Researcher: The target is a bacterial abasic site processing protein: MCGRYTLRTQLNQVLQQFAAESSSATWEPRYNIAPTQHAPVVLIEEERRVLQTMRWGLIPSWAKEASLGAKMINARGETVAEKPAFRAAFKRRRCLIPADGYYEWRRSGAKKQPYYFHQPDDQPFAMAGLWEEWTGEIKGETHPWRSFTIITTESNDQTGKIHDRMPAILTEEDWDLWLDPEFADKPRLQKMLHPLADEEYFEIDQVSTRVNSPKNDSAECVQVEEG

The starting binder is a nanobody, numbered sequentially along its chain: QVQLVESGGGLVQAGGSLRLSCAASGFDFESYTMRWYRQAPGKEREWVAAITARGGSTYYADSVKGRFTISRDNAKNTVYLQMNSLKPEDTAVYYCNVMAAYGGKPARFYWGQGTQVTVSA

This is the structural model for those sequences.
Amino acid sequence: MCGRYTLRTQLNQVLQQFAAESSSATWEPRYNIAPTQHAPVVLIEEERRVLQTMRWGLIPSWAKEASLGAKMINARGETVAEKPAFRAAFKRRRCLIPADGYYEWRRSGAKKQPYYFHQPDDQPFAMAGLWEEWTGEIKGETHPWRSFTIITTESNDQTGKIHDRMPAILTEEDWDLWLDPEFADKPRLQKMLHPLADEEYFEIDQVSTRVNSPKNDSAECVQVEEG
Amino acid sequence: QVQLVESGGGLVQAGGSLRLSCAASGFDFESYTMRWYRQAPGKEREWVAAITARGGSTYYADSVKGRFTISRDNAKNTVYLQMNSLKPEDTAVYYCNVMAAYGGKPARFYWGQGTQVTVSA
């Protein structure tokens, strides 16, 4: 399960790299983005590629309460096109989630060791996502809320040494069709959601358990521990 | 400026064929996926076909699979739509389209003016 990630890249660089404009987003670098927090996503709106912040944890449009979103932080790519919570968004509300790294925990009995996955040069990459708009009440405020989920796949051989799932990573050649709300070739969209074949795409570092608390949101979260 | 100019539309009887062309300029044509859309009277615009950059992979809406073929000539900056076995339901204005981020601007859709295809019974 992808439950923590980083976007420590400055907003203007993210906008340039994703060829997007900011509609209303402000963003400070983050080292420990956690579920229910707001984070940038890239989507098509009014025929333009835009970056906006949305709540992590997709709230299906039919949900009675926002709390259902806490269970919808990931969508399994293998079934996403058919699952009731995701199939409508899969048709027309696809997005990219910018990240420059993510965390996973390797279990060894009762012990969990956090690992950080990032490109060698710390360049941002795009995780495949879905978004939804739900109208309802959160903390006493009723209005349309936008939320997202991160699509996952099986891990490849390298990432599988740590955890059996990984985020679906989309390369730039796929962004255009993935983001197009009118592109309707379901088999092609489904094929984009595969484990990375390139087992050297990420460097994988052991990091301290500081990252375990989402309150720790500093560069120390990504510091490498040599054992 | 990004420009897309469609041509090749016309009146044809059911079962006939037409070949549409879309001449592109003002951007690095071969680096982008090109698309065809159509809009029939009183209906929403719908995607018809796409052809990816460089790799030449092609995709089609279910309603046109097996009858339409998209292709591109990167040397001429032109995308084509070969339409065979035409049906009255194919009557529409056909648009070519690109999502491009040219000139330092954010990515957006660019459309041609469209070309009319009319298929009579």
């Amino acid at each position: 399960m992808c439950g923590r990630y980083t976007l420590r890249t400055q907003l203007n660089q993210v906008l340039q790299q994703f060829a997007a404009e900011s509609s209303s987003a402000t963003w400070e670098p983050r080292y420990n983005i956690a579920p229910t927090q707001h984070a940038p996503v890239v989507l098509i709106e009014e025929e333009r590629r835009v970056l906006q912040t949305m709540r992590w944890g997709l709230i299906p449009s039919w949900a009675k309460e926002a709390s259902l979103g806490a269970k919808m932080i990931n969508a399994r790519g293998e079934t996403v096109a058919e699952k009731p919570a995701f199939r409508a968004a899969f048709k027309r509300r696809r997005c990219l989630i910018p990240a420059d790294g993510y965390y996973e925990w390797r279990r060894s009995g009762a012990k969990k060791q956090p690992y950080y996955f990032h490109q060698p040069d710390d360049q941002p990459f795009a995780m495949a996502g879905l978004w939804e708009e739900w109208t309802g009440e959160i903390k006493g405020e009723t209005h349309p809320w936008r939320s997202f989920t991160i699509i996952t796949t099986e891990s490849n051989d390298q990432t599988g040494k740590i955890h059996d799932r990984m985020p679906a990573i989309l390369t730039e050649e796929d962004w255009d069709l993935w983001l197009d709300p009118e592109f309707a070739d379901k088999p092609r969209l489904q094929k984009m959601l595969h484990p990375l074949a390139d087992e050297e795409y990420f460097e994988i570092d052991q990091v301290s358990t500081r990252v375990n608390s989402p309150k720790n949101d500093s560069a120390e979260c990504v510091q490498v521990e040599e054992g | 400026q990004v420009q897309l100019v469609e041509s090749g539309g016309g009146l044809v009887q059911a079962g006939g064929s037409l070949r549409l062309s879309c001449a592109a300029s003002g951007f690095d044509f071969e680096s982008y996926t090109m698309r065809w859309y159509r809009q029939a009277p009183g209906k929403e615009r719908e995607w018809v076909a796409a052809i990816t950059a460089r790799g030449g992979s092609t995709y089609y809406a279910d309603s046109v699979k097996g009858r339409f073929t998209i292709s591109r000539d990167n040397a001429k900056n032109t995308v084509y739509l070969q339409m065979n076995s035409l049906k009255p339901e194919d009557t529409a204005v056909y648009y070519c389209n690109v999502m491009a981020a040219y000139g330092g601007k954010p990515a957006r859709f660019y459309w041609g003016q469209g070309t009319q295809v009319t298929v009579s019974a």

Where does it sit?

Modeller: On a largely acidic patch, where target Glu47, Asp176, Asp180 and Glu182 lie alongside hydrophobic Ile44, Leu177 and Phe183. The binder's CDR3 runs along target residues 19 to 21 and 47 to 49, while CDR1, CDR2 and the framework meet the stretch from Asp176 to Arg188. All structures and outcomes here are computed, not measured.

Researcher: Do Ala107Met and Phe109Lys undermine what the starting binder does well?

Modeller: No, they are predicted to build on it, and this variant becomes the parent. Both CDR3 positions keep their backbone hydrogen bonds. Phe109 lies against target Ile44, Glu47 and Asp180, whereas lysine gives up Ile44 and forms salt bridges with Asp180 and Glu182. Charge pairing plausibly helps, though neither mutation is tested alone.

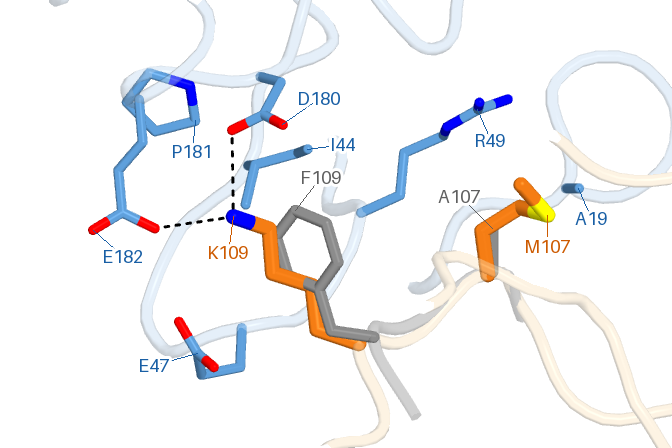
Phe109Lys and Ala107Met near target Ala19, Glu47, Arg49, Asp180 and Glu182, with old side chains gray, new ones orange and target residues blue. These views use one predicted model apiece and draw its polar contacts as dashes; the discussion ignores those that don't recur across predictions.

Researcher: Do Tyr59Leu and Met107Asn give better affinity than the parent has?

Modeller: No, far poorer predicted affinity. In the parent, CDR2's Tyr59 rests on target Leu177, Phe183, Asp185 and Arg188, hydrogen bonding to the last. Leucine lacks both ring and hydroxyl, which may matter, but the variant cannot be placed reliably.

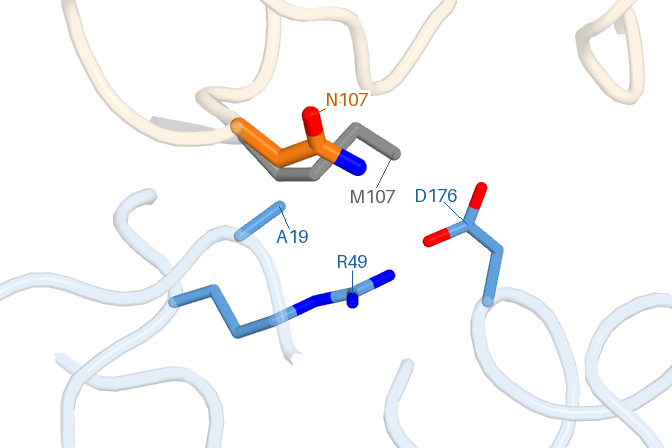
Met107Asn beside target Ala19, Arg49 and Asp176.

Researcher: Do Arg35Thr, Pro106Ser and Arg108Phe push affinity up or down?

Modeller: Sharply down in the prediction, with no dependable binding geometry. The parent's Arg35, in CDR1, pairs with target Asp176 and Asp180, its Arg108 pairs with target Glu21, and its Pro106 touches target Ala20 and Glu21. Removing two positive charges probably suits this acidic surface poorly.

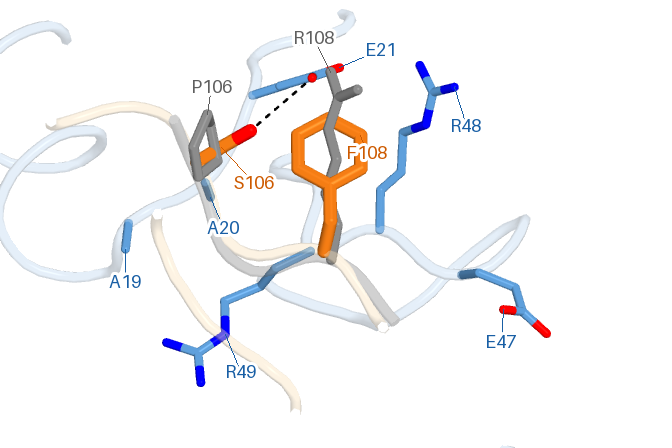
Pro106Ser and Arg108Phe near target Ala20, Glu21 and Arg48.

Researcher: Do Thr33Lys, Thr52Ile and Arg108Gly reduce binding?

Modeller: Yes, predicted binding falls greatly. Both binder threonines only graze target Leu177, and glycine removes the side chain that reaches target Glu21 and Arg48. Crowding or a looser CDR3 could contribute, but the variant's placement is too uncertain to tell.

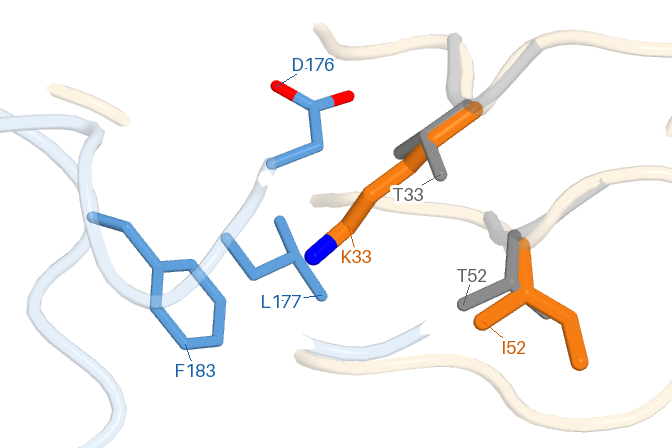
Thr33Lys and Thr52Ile, overlaid on the parent's pose, near target Asp176, Leu177 and Phe183.

Researcher: Is Thr33Val a favourable change for binding?

Modeller: Yes, it is predicted to be favourable, and it is carried forward. Threonine at this CDR1 position scarcely reaches target Asp176 and Leu177, while valine settles against both. Swapping a hydroxyl for a methyl preserves the branched shape and probably gives the leucine a better hydrophobic partner.

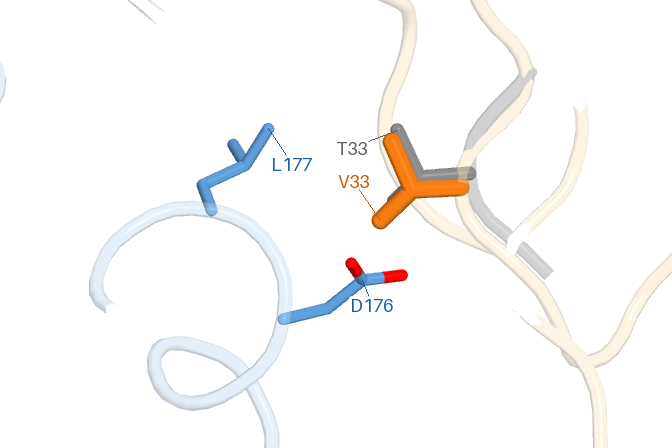
Thr33Val beside target Asp176 and Leu177.

Researcher: Do Arg54Lys, Gly56Asp and Ser57Glu undermine the parent's binding?

Modeller: No, they improve it in the model, giving a new parent. None of these CDR2 positions holds a lasting target contact before or after, and binder Val33 loses its packing against target Asp176. The contacts do not explain the gain.

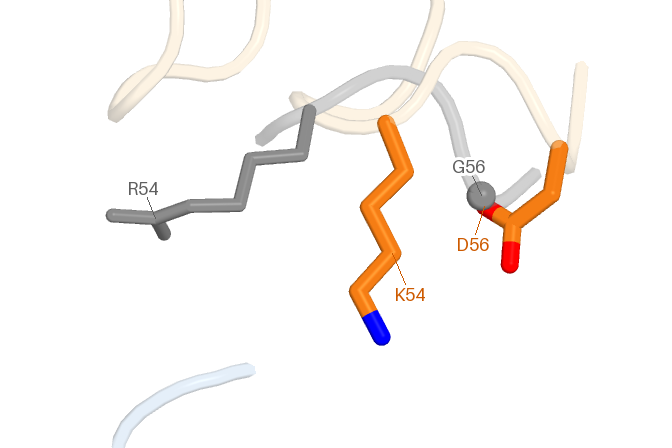
Arg54Lys and Gly56Asp, with no target residue close enough to draw.

Researcher: Do Val33Ser, Arg35Asn and Arg108Ile give better affinity?

Modeller: No, the computed affinity is much poorer. Ser33 lets go of target Leu177, Asn35 loses the salt bridges to target Asp176 and Asp180, and Ile108 still touches target Arg48 but cannot pair with Glu21. A new bridge from binder Glu57 to target Arg188 apparently fails to compensate.

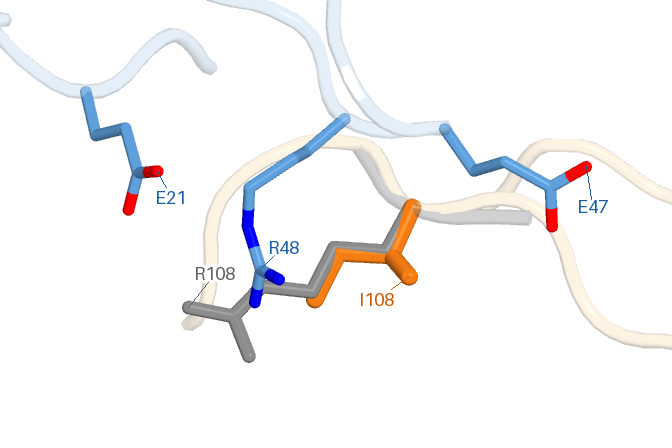
Arg108Ile near target Glu21, Glu47 and Arg48.

Researcher: Which way do Tyr59Arg, Pro106Leu and Arg108His move affinity?

Modeller: Far down, by prediction. No trustworthy pose emerges, so any explanation is tentative. Arginine would put a positive charge where the binder's tyrosine hydrogen bonds to target Arg188, while the two CDR3 mutations could disturb contacts with target Ala20 and Glu21.

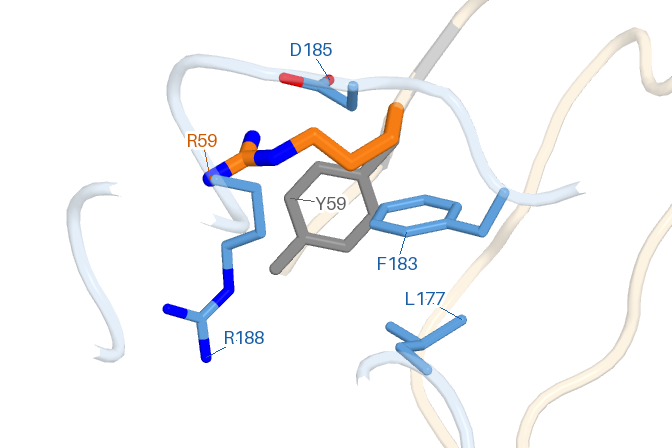
Tyr59Arg, overlaid on the parent's pose, near target Leu177, Phe183, Asp185 and Arg188.

Researcher: Does Arg35Ser alone reduce binding?

Modeller: Yes, it reduces predicted binding. Arginine bridges target Asp176 and Asp180, whereas the short, neutral serine makes no stable contact. Binder Met99 also slips off target Arg48. As a single mutation, this is the clearest sign that position 35 benefits from a long, positive side chain.

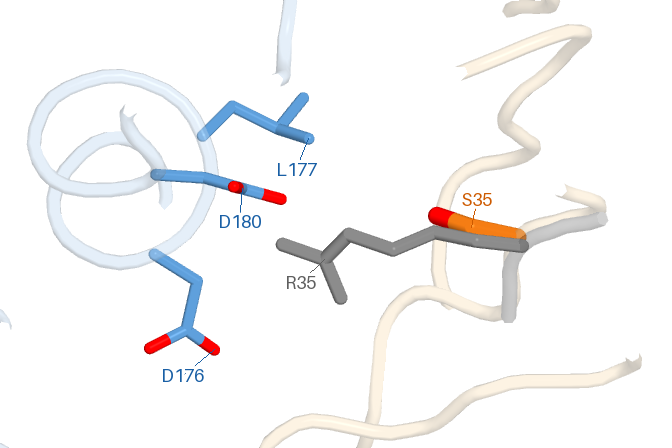
Arg35Ser near target Asp176, Leu177 and Asp180.

Researcher: Are Met99Asn, Arg108Met and Lys109Gln favourable?

Modeller: No, they are predicted to be strongly unfavourable, and the complex is left uncertain. The parent's Met99, in CDR3, lies against target Ile44, Arg48, Arg49 and Asp176, which a shorter, polar asparagine may cover poorly. The other mutations remove the charges that pair with target Glu21, Asp180 and Glu182.

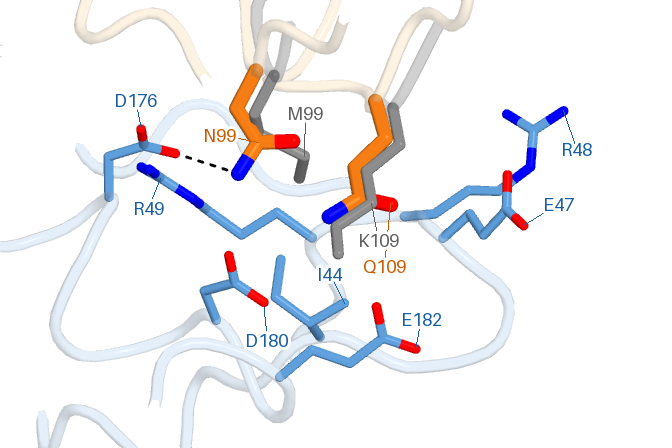
Met99Asn and Lys109Gln among target Ile44, Arg48, Arg49, Asp176, Asp180 and Glu182.

Researcher: Do Asp28Thr, Thr58Ser and Lys109Tyr undermine what the parent does well?

Modeller: Yes, severely, according to the prediction. Binder positions 28 and 58 have no consistent target contact either way. Tyr109 keeps the backbone bond to target Glu47, but trades salt bridges with Asp180 and Glu182 for a hydrogen bond to Asp180. The lost charge is the likeliest cause, though binder Met99 also loses some packing.

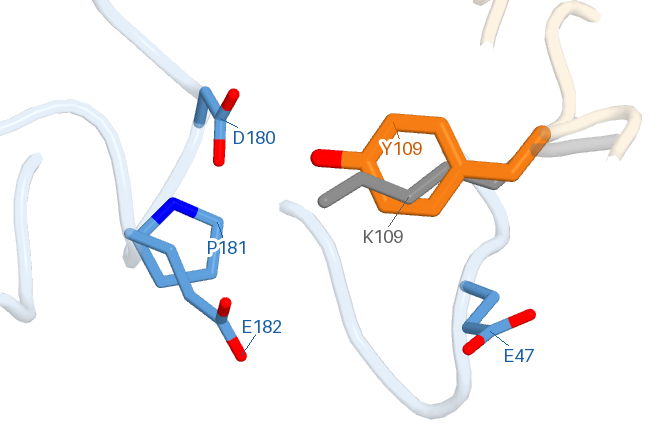
Lys109Tyr beside target Glu47, Asp180, Pro181 and Glu182.

Researcher: Do Glu30Ser, Arg35Lys and Tyr102Pro give better affinity?

Modeller: Yes, better predicted affinity, and all three pass into the parent. Lys35 preserves the bridges to target Asp176 and Asp180, while binder positions 30 and 102 remain without steady contacts. Binder Val33 regains target Asp176, and binder Met107 now packs against target Ala19. The fit may be closer, but no single mutation can take the credit.

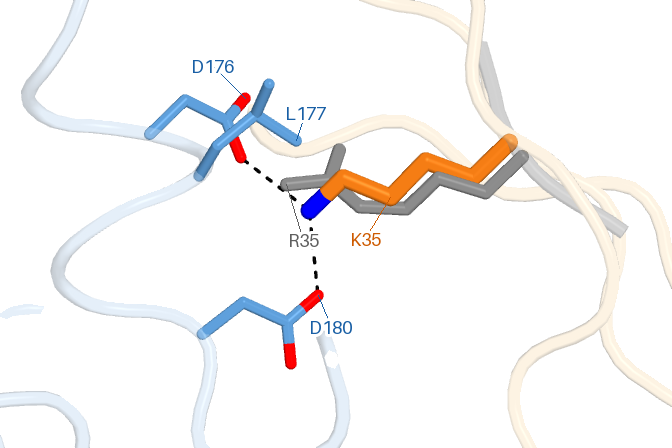
Arg35Lys near target Asp176, Leu177 and Asp180.

Researcher: Do Tyr59Trp, Pro106Thr and Lys109Leu push affinity up or down?

Modeller: Down, by a large computed margin. Trp59 loses contact with target Phe183 and the hydrogen bond to Arg188, while Leu109 cannot pair with target Asp180 and Glu182. Thr106 adds a hydrogen bond to target Glu21, seemingly too little to offset those losses.

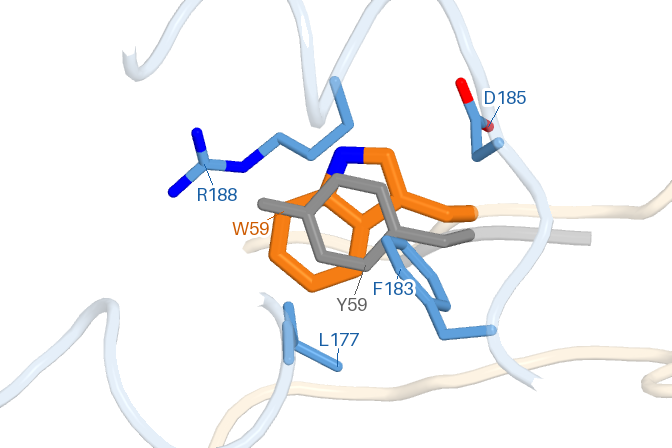
Tyr59Trp among target Leu177, Phe183, Asp185 and Arg188.

Researcher: Do Arg108Ser and Lys109Gln reduce binding?

Modeller: Yes, modelled binding drops steeply. Ser108 only brushes target Arg48, which arginine packs against. Gln109 retains the backbone bond to target Glu47 but loses the bridges to Asp180 and Glu182, and binder Met99 leaves target Arg48 and Arg49. Backbone pairing seems unable to make up for these side chains.

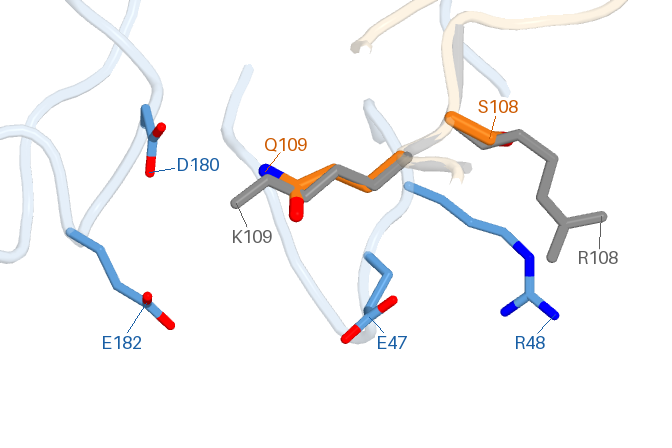
Lys109Gln and Arg108Ser near target Glu47, Arg48, Asp180 and Glu182.

Researcher: Are Val33Asn and Tyr59Asp favourable changes?

Modeller: No, they are expected to be highly unfavourable. Asn33 replaces packing against target Asp176 with a hydrogen bond. Asp59 loses target Leu177 and the hydrogen bond to Arg188, and brings a negative charge close to target Asp185. Repulsion and reduced hydrophobic contact may both contribute.

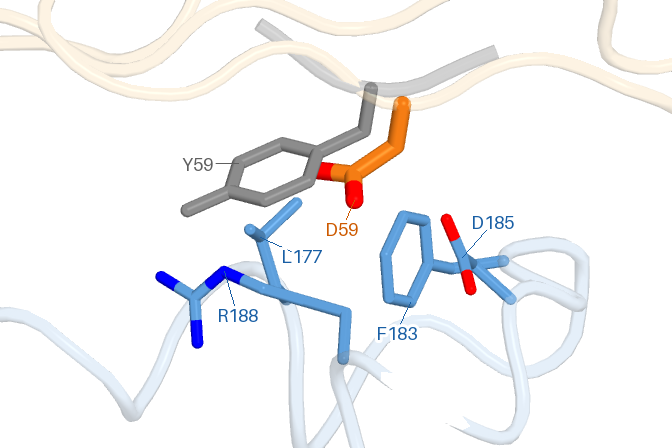
Tyr59Asp among target Leu177, Phe183, Asp185 and Arg188.

Researcher: Do Ala50Val, Arg108Gly and Lys109Arg undermine the parent's binding?

Modeller: Yes, they are predicted to weaken it. Val50, in CDR2, gains packing against target Leu177 and Phe183, and Arg109 keeps lysine's bridges while adding one to target Glu47. However, Gly108 hardly reaches target Arg48, and binder Trp47, Tyr59 and Met99 each lose some packing. Those losses, or glycine's flexibility, may outweigh the additions.

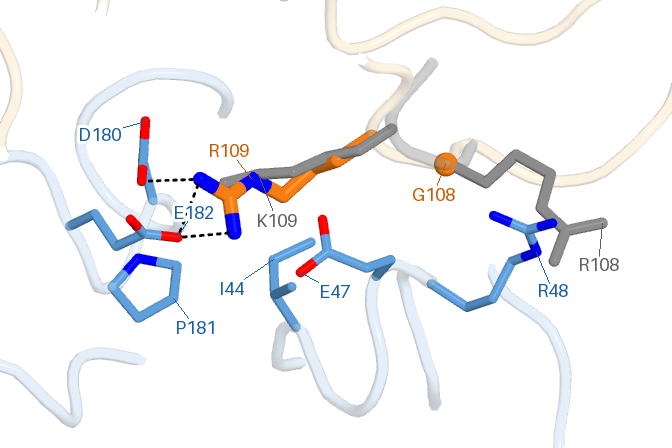
Lys109Arg and Arg108Gly near target Glu47, Arg48, Asp180 and Glu182.

Researcher: Do Val33Ile, Lys35Pro and Tyr59Asn give better affinity?

Modeller: No, far poorer modelled affinity. Ile33 touches target Leu177 instead of Asp176, Pro35 forfeits the bridges to target Asp176 and Asp180, and Asn59 merely skims target Asp185 and Arg188. Two likely anchors go at once, and proline may also distort the binder's strand.

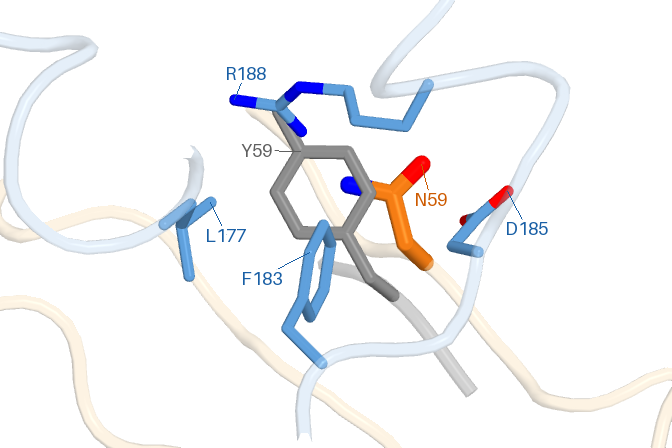
Tyr59Asn near target Leu177, Phe183, Asp185 and Arg188.

Researcher: Which design is best overall?

Modeller: The parent carrying Glu30Ser, Thr33Val, Arg35Lys, Arg54Lys, Gly56Asp, Ser57Glu, Tyr102Pro, Ala107Met and Phe109Lys. It is predicted to bind far better than the start, with a confidently modelled interface: QVQLVESGGGLVQAGGSLRLSCAASGFDFSSYVMKWYRQAPGKEREWVAAITAKGDETYYADSVKGRFTISRDNAKNTVYLQMNSLKPEDTAVYYCNVMAAPGGKPMRKYWGQGTQVTVSA

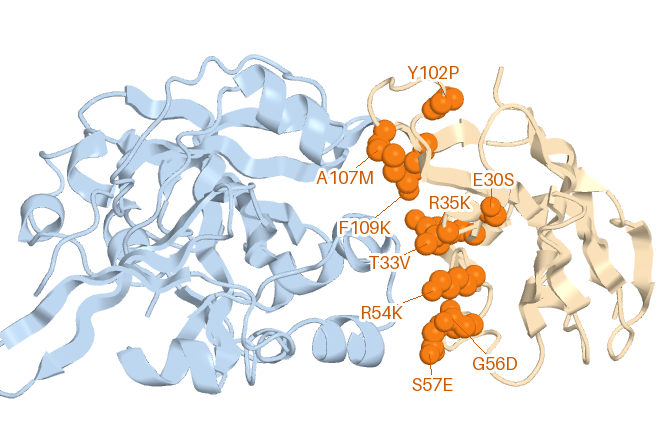
The final complex, with the target pale blue, the binder pale orange and side chains that differ from the start as orange spheres.

Researcher: What does this target want from a binder?

Modeller: The predictions favour positive side chains at binder positions 35 and 109, facing target Asp176, Asp180 and Glu182. Lysine serves at both, and arginine also forms the bridges. They favour a small hydrophobic valine at 33 and, apparently, tyrosine at 59, whose ring packs broadly and which hydrogen bonds to target Arg188. The evidence for 59 and 109 comes only from combined mutations.

In CDR3, the favoured design keeps Met99 and Pro106 for packing, backbone hydrogen bonds from 107 and 109, and Arg108 despite its closeness to target Arg48. Every variant replacing Arg108 fares worse, though each carries other mutations. Binder framework residues Tyr37, Arg45, Trp47 and Trp111 add aromatic and polar contacts but are never varied.

The predictions argue against neutral residues at 35 or 109, against an acid at 59 beside target Asp185, and against gaining a new contact at the cost of established salt bridges and packing.